# Side-chain replacements in a nanobody against a Thorarchaeota DUF2240 protein

The target was a DUF2240 family protein from a Thorarchaeota archaeon, possibly a single domain of it.

Target sequence: MNGRDMLLVLAHLFRMKGSQVTIESAIDFLSFNCRYGLPSEVRKLLSTALNNEMISREGNTIKAEFLFDKQHLPLNLSAALGDKVSFKGDVQPLR

Starting nanobody, numbered sequentially along the chain: QVQLVESGGGLVQAGGSLRLSCAASGSIFSLIRMGWYRQAPGKQRELVAAITLSGRIKYADSVKGRFTISRDNAKNTVYLQMNSLKPGDTAVYYCNLAQVGDDFRAYYWGQGTQVTVSS

Modelled complex:
């Protein structure tokens, strides 16, 4: 998953949930509501986003660090993704 | 493309103040962070201050309490207020912008502005 696709997934999350969301709510939304990937893969997405400064963390909440309301979301983001949410084996899930 | 325009450098007496500005323009829709780095002759470039979109701030230890970074989101401009300047603050100050690209983080640099602090 490249940085642009991950930014669009996160933009969808933050537009629907607000600029600050609990990690639990983010996983529920992205994994179960949107079905972008398994909870373990969504945790890797969040860890990668944190490591690349796209989000910040305070306790059990995450906050957007980009202009999520300015991103152009395709009508069907799942169909527009080249690959499902998936990560190389050495990415650690966000706890 | 991304363009960074720095201003506000110059010569100042020790104990004085300067305010640096950096205006960002171009394709900056995926901006995540702006900041200031400095490089003195014979030294490596070092972080001075950075501010994220949400307003989280980081300072180098050597400038804490003396320098203040701020951002005007409407103008995509970052400011560095430098107070209680010391000769050791003499350097070229570079504006830095980070945004999300295909390889995650893409970095952009200004041309730099000279700050000289005389004793």
């Amino acid at each position: 998953m490249n940085g642009r696709d991950m930014l669009l997934v996160l933009a969808h999350l933050f537009r629907m949930k607000g600029s600050q969301v609990t990690i639990e709510s983010a996983i529920d939304f992205l994994s179960f509501n949107c079905r972008y990937g398994l909870p373990s893969e969504v945790r890797k997405l969040l860890s990668t986003a944190l490591n690349n400064e796209m989000i910040s963390r305070e306790g059990n909440t995450i906050k957007a660090e980009f202009l999520f309301d300015k991103q152009h979301l395709p009508l069907n983001l799942s169909a527009a993704l080249g690959d499902k949410v998936s990560f190389k084996g050495d990415v650690q899930p966000l706890r | 493309q991304v363009q960074l325009v720095e201003s506000g450098g110059g010569l100042v007496q020790a104990g004085g103040s300067l305010r640096l500005s950096c205006a960002a323009s171009g394709s900056i829709f995926s901006l995540i962070r702006m900041g200031w780095y400095r490089q003195a002759p014979g030294k490596q470039r070092e972080l001075v201050a950075a501010i994220t979109l949400s307003g989280r701030i980081k300072y180098a230890d050597s400038v804490k309490g003396r320098f203040t970074i701020s951002r005007d989101n409407a103008k995509n401009t970052v400011y560095l207020q430098m107070n209680s300047l010391k000769p050791g603050d003499t350097a070229v100050y570079y504006c830095n912008l980070a945004q999300v690209g295909d390889d995650f983080r893409a970095y952009y640099w200004g041309q730099g502005t000279q700050v000289t602090v005389s004793s």

All structures and effects on binding described here were predicted by computation, and none was measured.

## Round 1: Phe104Tyr and Arg105Thr

In the nanobody's CDR3, Phe104 lay against target Asn2, Gly3, Met6, Thr48 and Asn52, while Arg105 touched Asn52 and formed a salt bridge with Glu53. Replacing them with tyrosine and threonine left the ranking about level, so the starting sequence remained the working design. Tyr104 kept most of the ring's contacts and hydrogen-bonded to the backbone of target Met1. Thr105 hydrogen-bonded to Asn52, which may have helped offset the lost salt bridge.

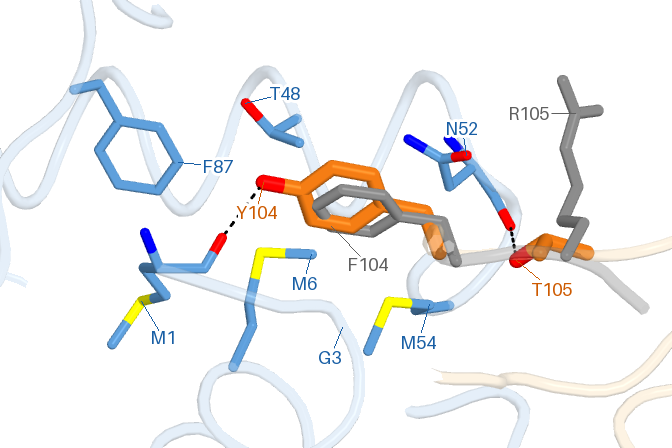
Phe104Tyr and Arg105Thr near target Met1, Gly3, Met6, Thr48 and Asn52, with old side chains in gray, new ones in orange and target residues in blue. Here and below, any dashes link polar atoms that lie close in one sampled model; the text goes by what most predictions agree on, which may be fewer bonds.

## Round 2: Leu53Met and Arg105Asn

Leu53 in CDR2 rested on the target loop formed by Glu65, Phe66 and Leu67. It became methionine, and Arg105 gave up its charge as asparagine. Predicted affinity was essentially unchanged, and neither replacement was kept. Met53 still reached Phe66 and Leu67, and Asn105 hydrogen-bonded to the backbone of target Asn52. The salt bridge from position 105 again appeared dispensable.

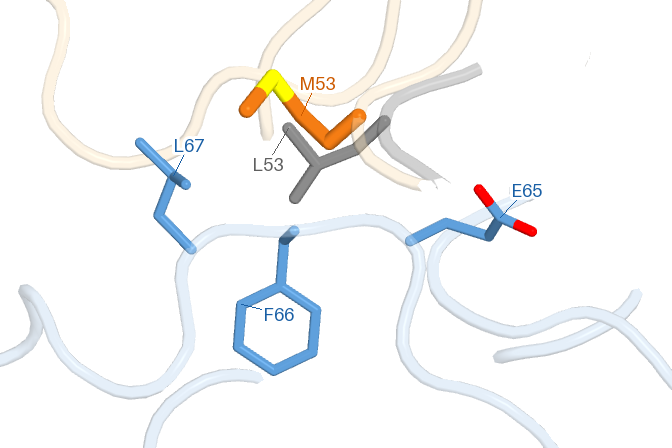
Leu53Met beside target Glu65, Phe66 and Leu67.

## Round 3: Ser54Tyr and Phe104Val

Ser54 in CDR2 touched target Lys63 and hydrogen-bonded to Glu65 through both backbone and side chain. It was enlarged to tyrosine, while Phe104, against target Gly3 and Met6, shrank to valine. The variant ranked lower and was dropped. No reliable binding arrangement emerged, so either crowding at 54 or an unfilled space at 104 could have been responsible.

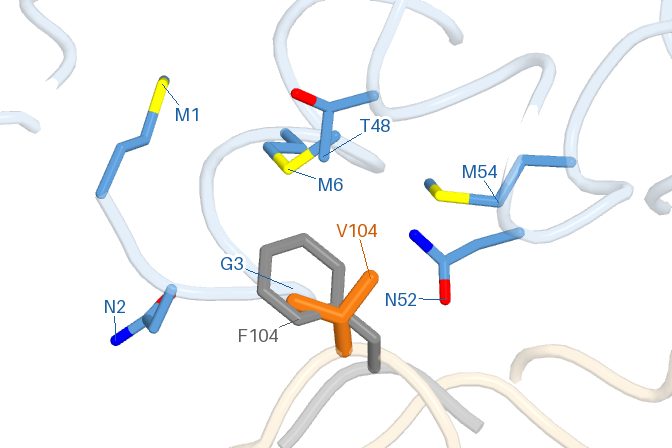
Phe104Val with target Gly3, Met6, Thr48 and Asn52.

## Round 4: Phe29Trp and Gly101Leu

Phe29 in CDR1 hydrogen-bonded to target Gln71 through its backbone, and Gly101 in CDR3 only grazed Gly3 and Arg4. With tryptophan and leucine in their places, predicted affinity fell, and both were discarded. The complex could not be modelled with confidence, leaving the added bulk as a possible but unconfirmed cause.

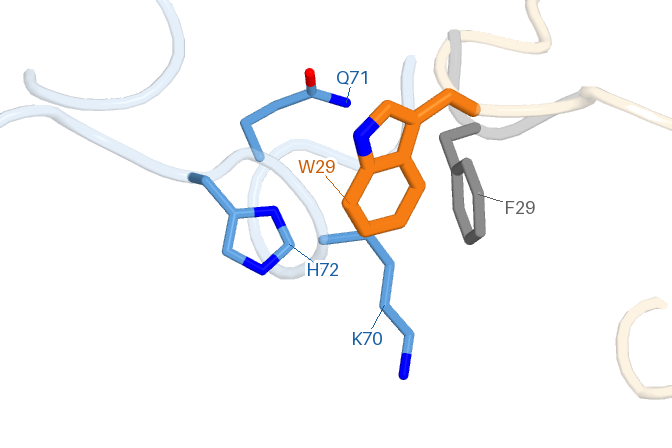
Phe29Trp next to target Lys70, Gln71 and His72.

## Round 5: Ser30Asn and Phe104Leu

Ser30 in CDR1, in marginal contact with target Leu7 and Gln71, became asparagine. Leucine replaced the Phe104 ring beside target Met6 and Thr48. This pair ranked below the working design and was set aside. Its placement on the target was uncertain, but the result suggested that hydrophobicity alone might not substitute for a flat ring at 104.

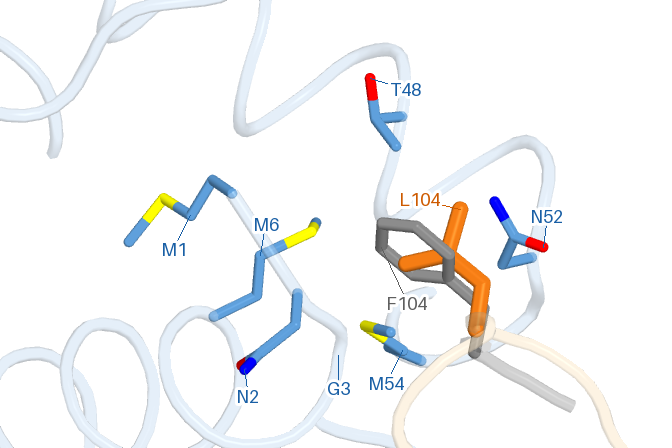
Phe104Leu among target Gly3, Met6, Thr48 and Asn52.

## Round 6: Phe29Ser and Leu53Val

Phe29, with its backbone bond to target Gln71, was changed to serine, and Leu53, on the Glu65 to Leu67 loop, to valine. Predicted affinity rose, and both replacements entered the working design. Ser29 preserved the bond to Gln71, which needed no aromatic side chain. Val53 contacted Glu65 and Phe66 but no longer Leu67. Since no contact was added, the reason for the gain and each replacement's share were unclear.

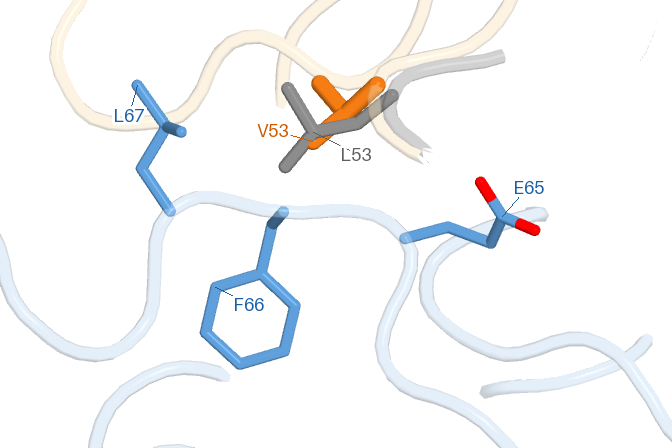
Leu53Val against target Glu65, Phe66 and Leu67.

## Round 7: Val53Thr and Gly101Tyr

Val53, against target Glu65 and Phe66, was exchanged for threonine, similar in shape but polar. Gly101, skirting target Gly3 and Arg4, became tyrosine. The design ranked lower and was not retained. Thr53 hydrogen-bonded to the Glu65 backbone and touched Phe66 and Leu67, whereas Tyr101 found no substantial contact. A hydroxyl may have been costly beside those nonpolar residues, or CDR3 may have needed the flexibility of glycine.

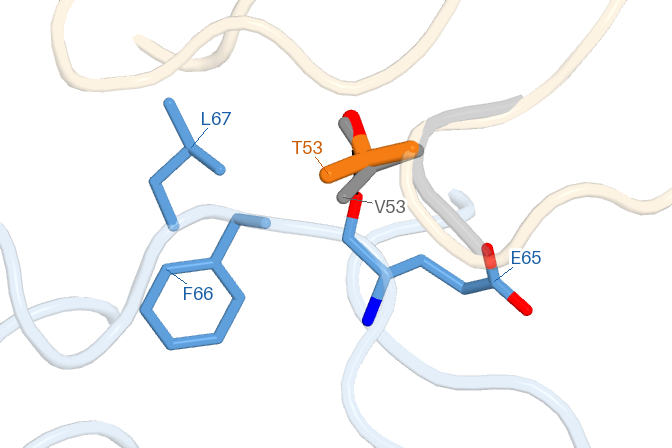
Val53Thr alongside target Glu65, Phe66 and Leu67.

## Round 8: Leu31Arg and Asp102Gln

Leu31 in CDR1 brushed the target's Glu65 to Leu67 loop. Asp102 in CDR3 made a backbone-to-backbone hydrogen bond with target Gly3 and a salt bridge with Arg4. Arginine at 31 and glutamine at 102 lowered predicted affinity, and the working design stood. Arg31 remained peripheral, and Gln102 lost both interactions, a plausible source of the decline.

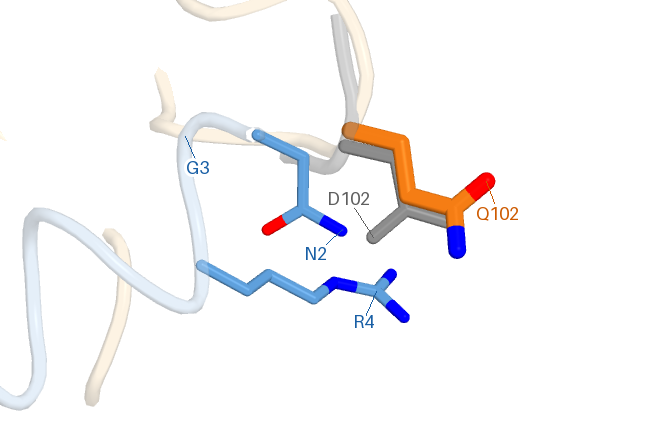
Asp102Gln near target Asn2, Gly3 and Arg4.

## Round 9: Ser54Lys and Val100Leu

Lysine replaced Ser54, the hydrogen-bond partner of target Glu65. Leucine replaced Val100 in CDR3, which sat against target Gly3, Leu7 and Met54. Predicted affinity fell sharply, and the pair was rejected. Leu100 kept the same neighbours, but Lys54 touched Glu65 without hydrogen bonds or a salt bridge. The bond from nanobody Thr52 to Glu65 also vanished, as did the salt bridge from Asp102 to target Arg4. Disruption around Glu65 probably contributed, although the leucine could not be excluded.

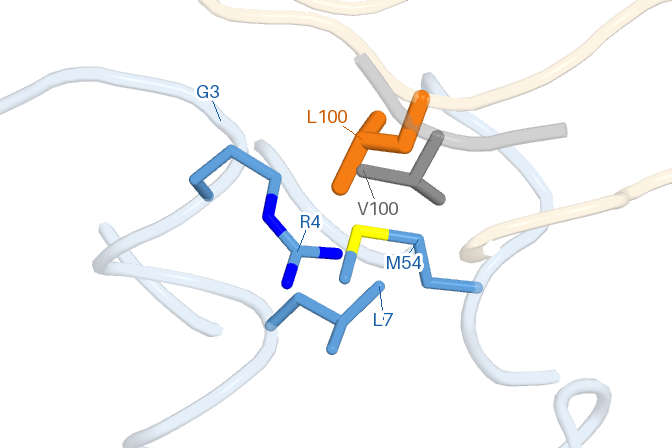
Val100Leu with target Gly3, Arg4, Leu7 and Met54.

## Round 10: Ser30Ala and Phe104Pro

Ser30, which now rested against target Leu7, became alanine, and Phe104, spanning the surface from Gly3 to Asn52, became proline. The variant ranked far lower and went no further. Ala30 still met Leu7, but Pro104 reached only Met6 and Asn52, and CDR2 lost hydrogen bonds to Glu65. Proline probably covered too little surface and may also have reshaped CDR3.

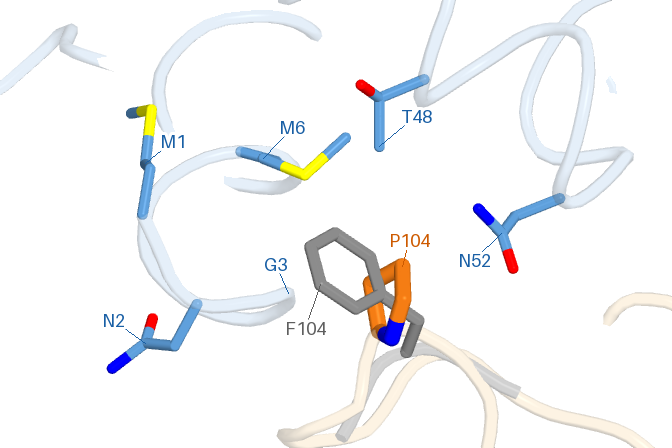
Ser30Ala's accompanying replacement, Phe104Pro, near target Gly3, Met6, Thr48 and Asn52.

## Round 11: Thr52His and Phe104Thr

Thr52 in CDR2, hydrogen-bonded to target Glu65, was changed to histidine. Threonine replaced Phe104 beside target Met6 and Thr48. A large fall in predicted affinity followed, and neither was adopted. The model gave no dependable arrangement of the two proteins, perhaps because two separate anchoring points had been altered at once.

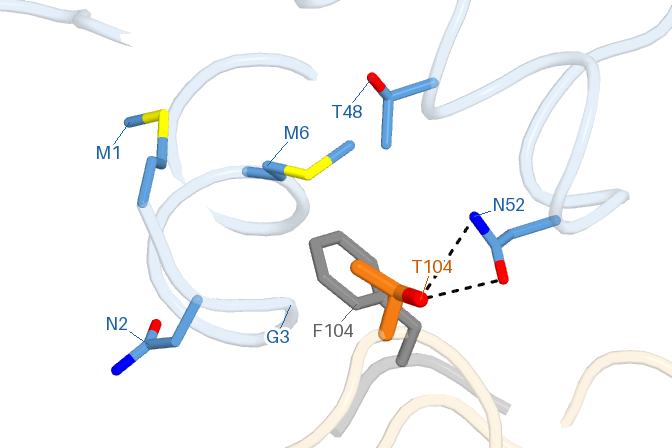
Phe104Thr facing target Gly3, Met6, Thr48 and Asn52.

## Round 12: Ile57Thr and Arg105Leu

Ile57 in CDR2 had no persistent contact with the target and became threonine. Arg105, then hydrogen-bonded to target Asn52 and paired with Glu53, became leucine. The variant ranked higher and became the working design. Leu105 lay against Asn52 and Glu53, while Thr57 stayed clear of the target. Nanobody Phe104 additionally reached target Met54, and Val53 reached Leu67. This extra packing may have outweighed the lost polar bonds, though an indirect effect of Thr57 remained possible.

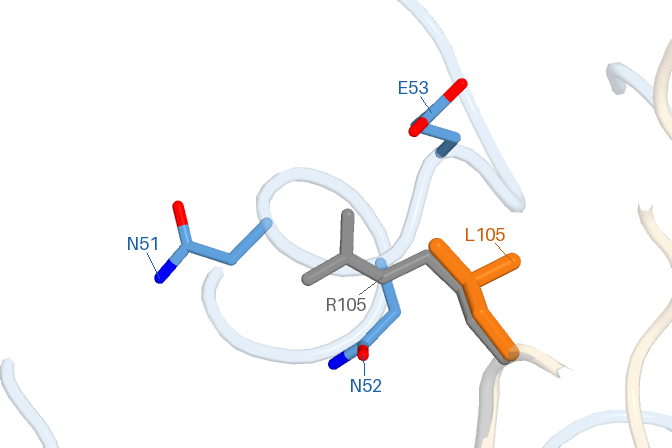
Arg105Leu beside target Asn51, Asn52 and Glu53.

## Round 13: Thr52Val and Arg56Tyr

Both CDR2 residues engaged target Glu65 in the working design, Thr52 by a hydrogen bond and Arg56 by a salt bridge. With valine at 52 and tyrosine at 56, predicted affinity dropped steeply, and the pair was discarded. Val52 hardly met Glu65, and Tyr56 had no lasting target contact. The likely cost was depriving the carboxylate of two partners together.

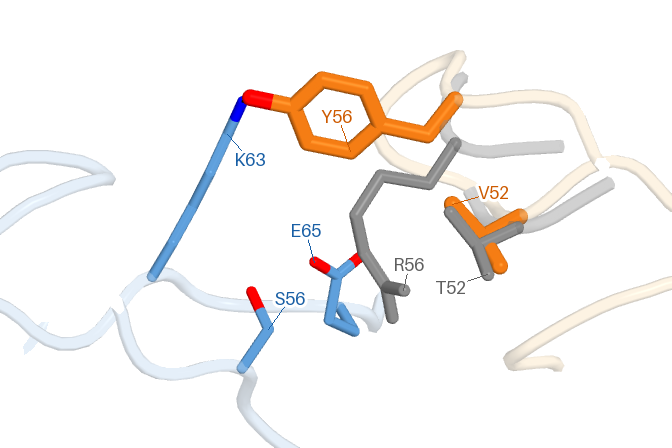
Thr52Val and Arg56Tyr with target Ser56, Lys63 and Glu65.

## Round 14: Arg33Gly and Leu105Tyr

Arg33 in CDR1 formed a salt bridge with target Glu53, and Leu105 lay against Asn52 and Glu53. Glycine and tyrosine at these positions ranked far below the working design and were not kept. Gly33 lost contact with the target, and Tyr105 hydrogen-bonded to the Asn52 backbone but no longer covered Glu53. Leaving that acid without its arginine was the likeliest explanation, although the tyrosine may have added to the loss.

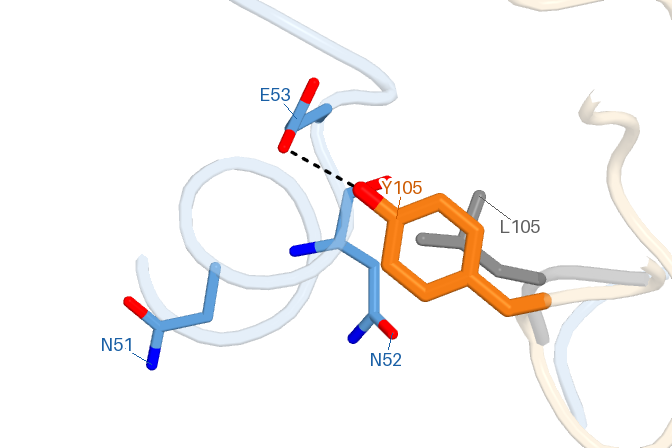
Leu105Tyr next to target Asn51, Asn52 and Glu53.

## Round 15: Arg56Ile and Asp102Tyr

Isoleucine replaced Arg56, which was paired with target Glu65, and tyrosine replaced Asp102, which bound target Gly3 and Arg4. The ranking scarcely moved, and the working design was left as it was. Both salt bridges disappeared, but Tyr102 leaned on Asn2 and, unlike the earlier glutamine, kept the backbone bond to Gly3. That bond may therefore have mattered more than the charge. The result also pointed to Thr52Val as the likelier problem in round 13.

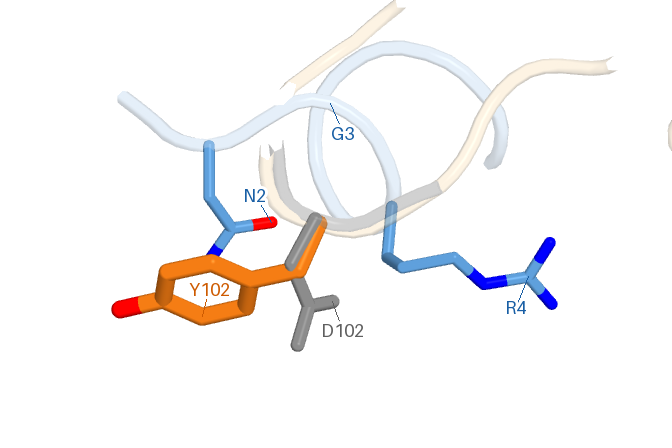
Asp102Tyr beside target Asn2, Gly3 and Arg4.

## Round 16: Phe104Ser and Leu105Asn

Phe104, whose neighbours now included target Met54 as well as Met6, became serine. Leu105, against Asn52 and Glu53, became asparagine. Predicted affinity fell, and neither replacement was carried forward. Ser104 made no stable contact, and Asn105 held only a hydrogen bond to the Asn52 backbone. Asparagine had been tolerated in round 2, so the missing ring was the stronger suspect, though leucine's packing was also lost.

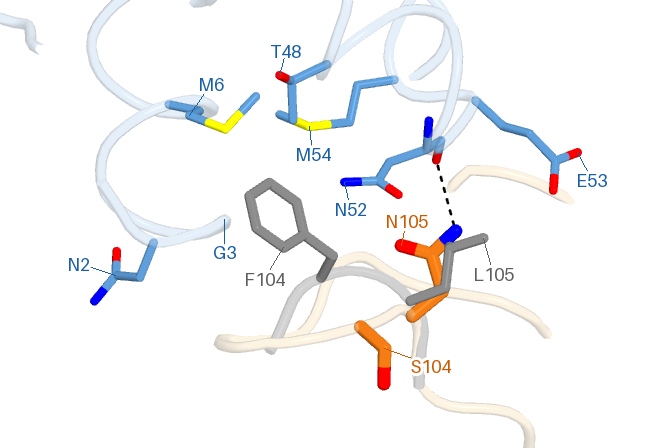
Phe104Ser and Leu105Asn with target Gly3, Met6, Thr48, Asn52, Glu53 and Met54.

## Round 17: Val53Ile and Ala98Val

Val53, then touching target Phe66 and Leu67, was lengthened to isoleucine. Ala98 in CDR3, with no consistent target contact, became valine. Predicted affinity held about steady, so the pair was not adopted. Ile53 added a contact with Glu65, Val98 stayed off the interface, and nanobody Leu105 lost touch with target Glu53. Position 53 seemed to accept an extra carbon without clear benefit.

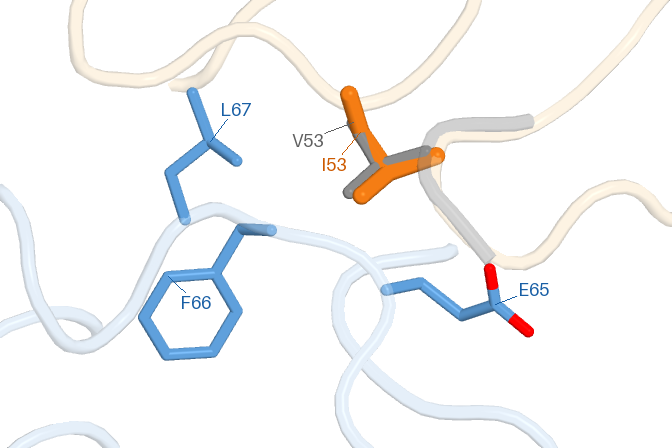
Val53Ile on target Glu65, Phe66 and Leu67.

## Round 18: Ser29Tyr and Gly101Gln

Tyrosine replaced Ser29, whose backbone bound target Gln71, and glutamine replaced Gly101 at the fringe of Gly3 and Arg4. The variant ranked lower and was set aside. Tyr29 lost the hydrogen bond, and Gln101 gained no firm contact. The outcome fitted a preference for small residues at either position, as in rounds 4, 6 and 7.

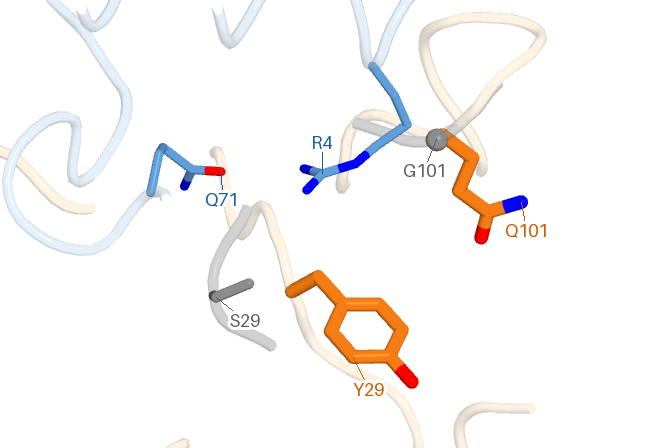
Ser29Tyr and Gly101Gln near target Arg4 and Gln71.

## Round 19: Val100Ile and Leu105Lys

Val100, against target Gly3, Leu7 and Met54, became isoleucine, and Leu105, against Asn52 and Glu53, became lysine. Predicted affinity rose, and both were kept. Ile100 met the same residues, perhaps filling the space better while preserving the beta-branching that leucine had lacked. Lys105 stayed on Asn52 and restored a salt bridge with Glu53, and nanobody Ser54 regained its backbone bond to target Glu65. Either replacement could have driven the gain.

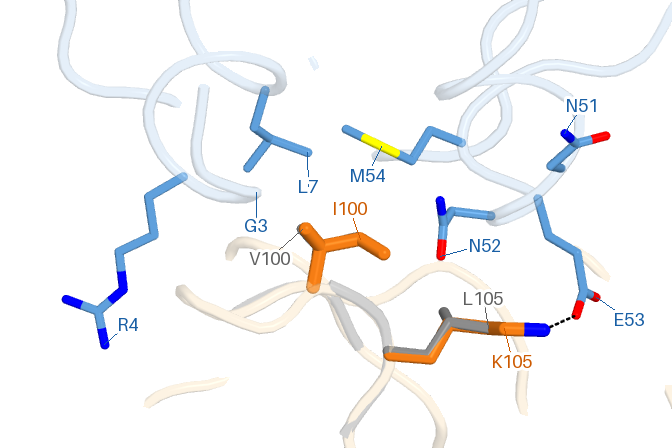
Val100Ile and Leu105Lys with target Gly3, Leu7, Asn52, Glu53 and Met54.

## Final design and preferences of the target

The design from round 19 was the best overall. It carried Phe29Ser, Leu53Val, Ile57Thr, Val100Ile and Arg105Lys, ranked far higher than the starting nanobody, and had a confidently predicted interface.

Final sequence: QVQLVESGGGLVQAGGSLRLSCAASGSISSLIRMGWYRQAPGKQRELVAAITVSGRTKYADSVKGRFTISRDNAKNTVYLQMNSLKPGDTAVYYCNLAQIGDDFKAYYWGQGTQVTVSS

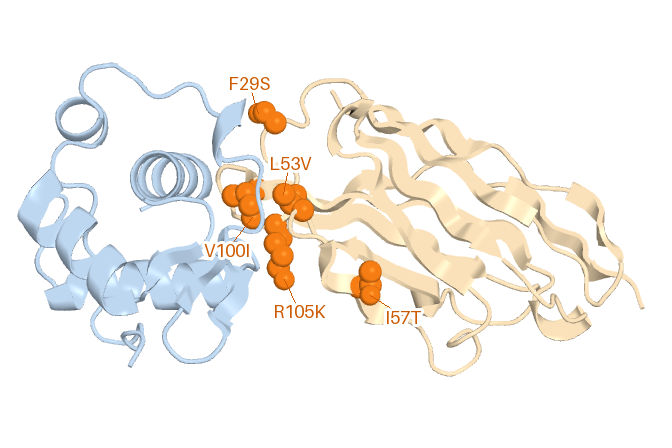
The final complex, with the target in pale blue, the nanobody in pale orange and side chains differing from the start as orange spheres.

Because replacements were always paired, each preference was an inference. In CDR3, the predictions favored an aromatic ring at 104 against target Gly3, Met6, Thr48 and Asn52, and a beta-branched hydrophobic residue at 100 against Leu7 and Met54. They also favored glycine at 101 and a residue at 102 that preserved the backbone bond to target Gly3. Position 105 was more permissive, with leucine and lysine each appearing in an improved design.

In CDR2, the predictions favored small hydroxyl side chains at 52 and 54 to bind target Glu65, with valine or isoleucine at 53 against Phe66 and Leu67. In CDR1, they favored Arg33 opposite target Glu53 and a small residue at 29 with its backbone bonded to Gln71.

The salt bridges from 56, 102 and 105 appeared replaceable. The changes to avoid, on these predictions, were removing the ring at 104, giving 101 a side chain, placing large rings at 29, and stripping target Glu65 of its hydroxyl partners or Glu53 of Arg33.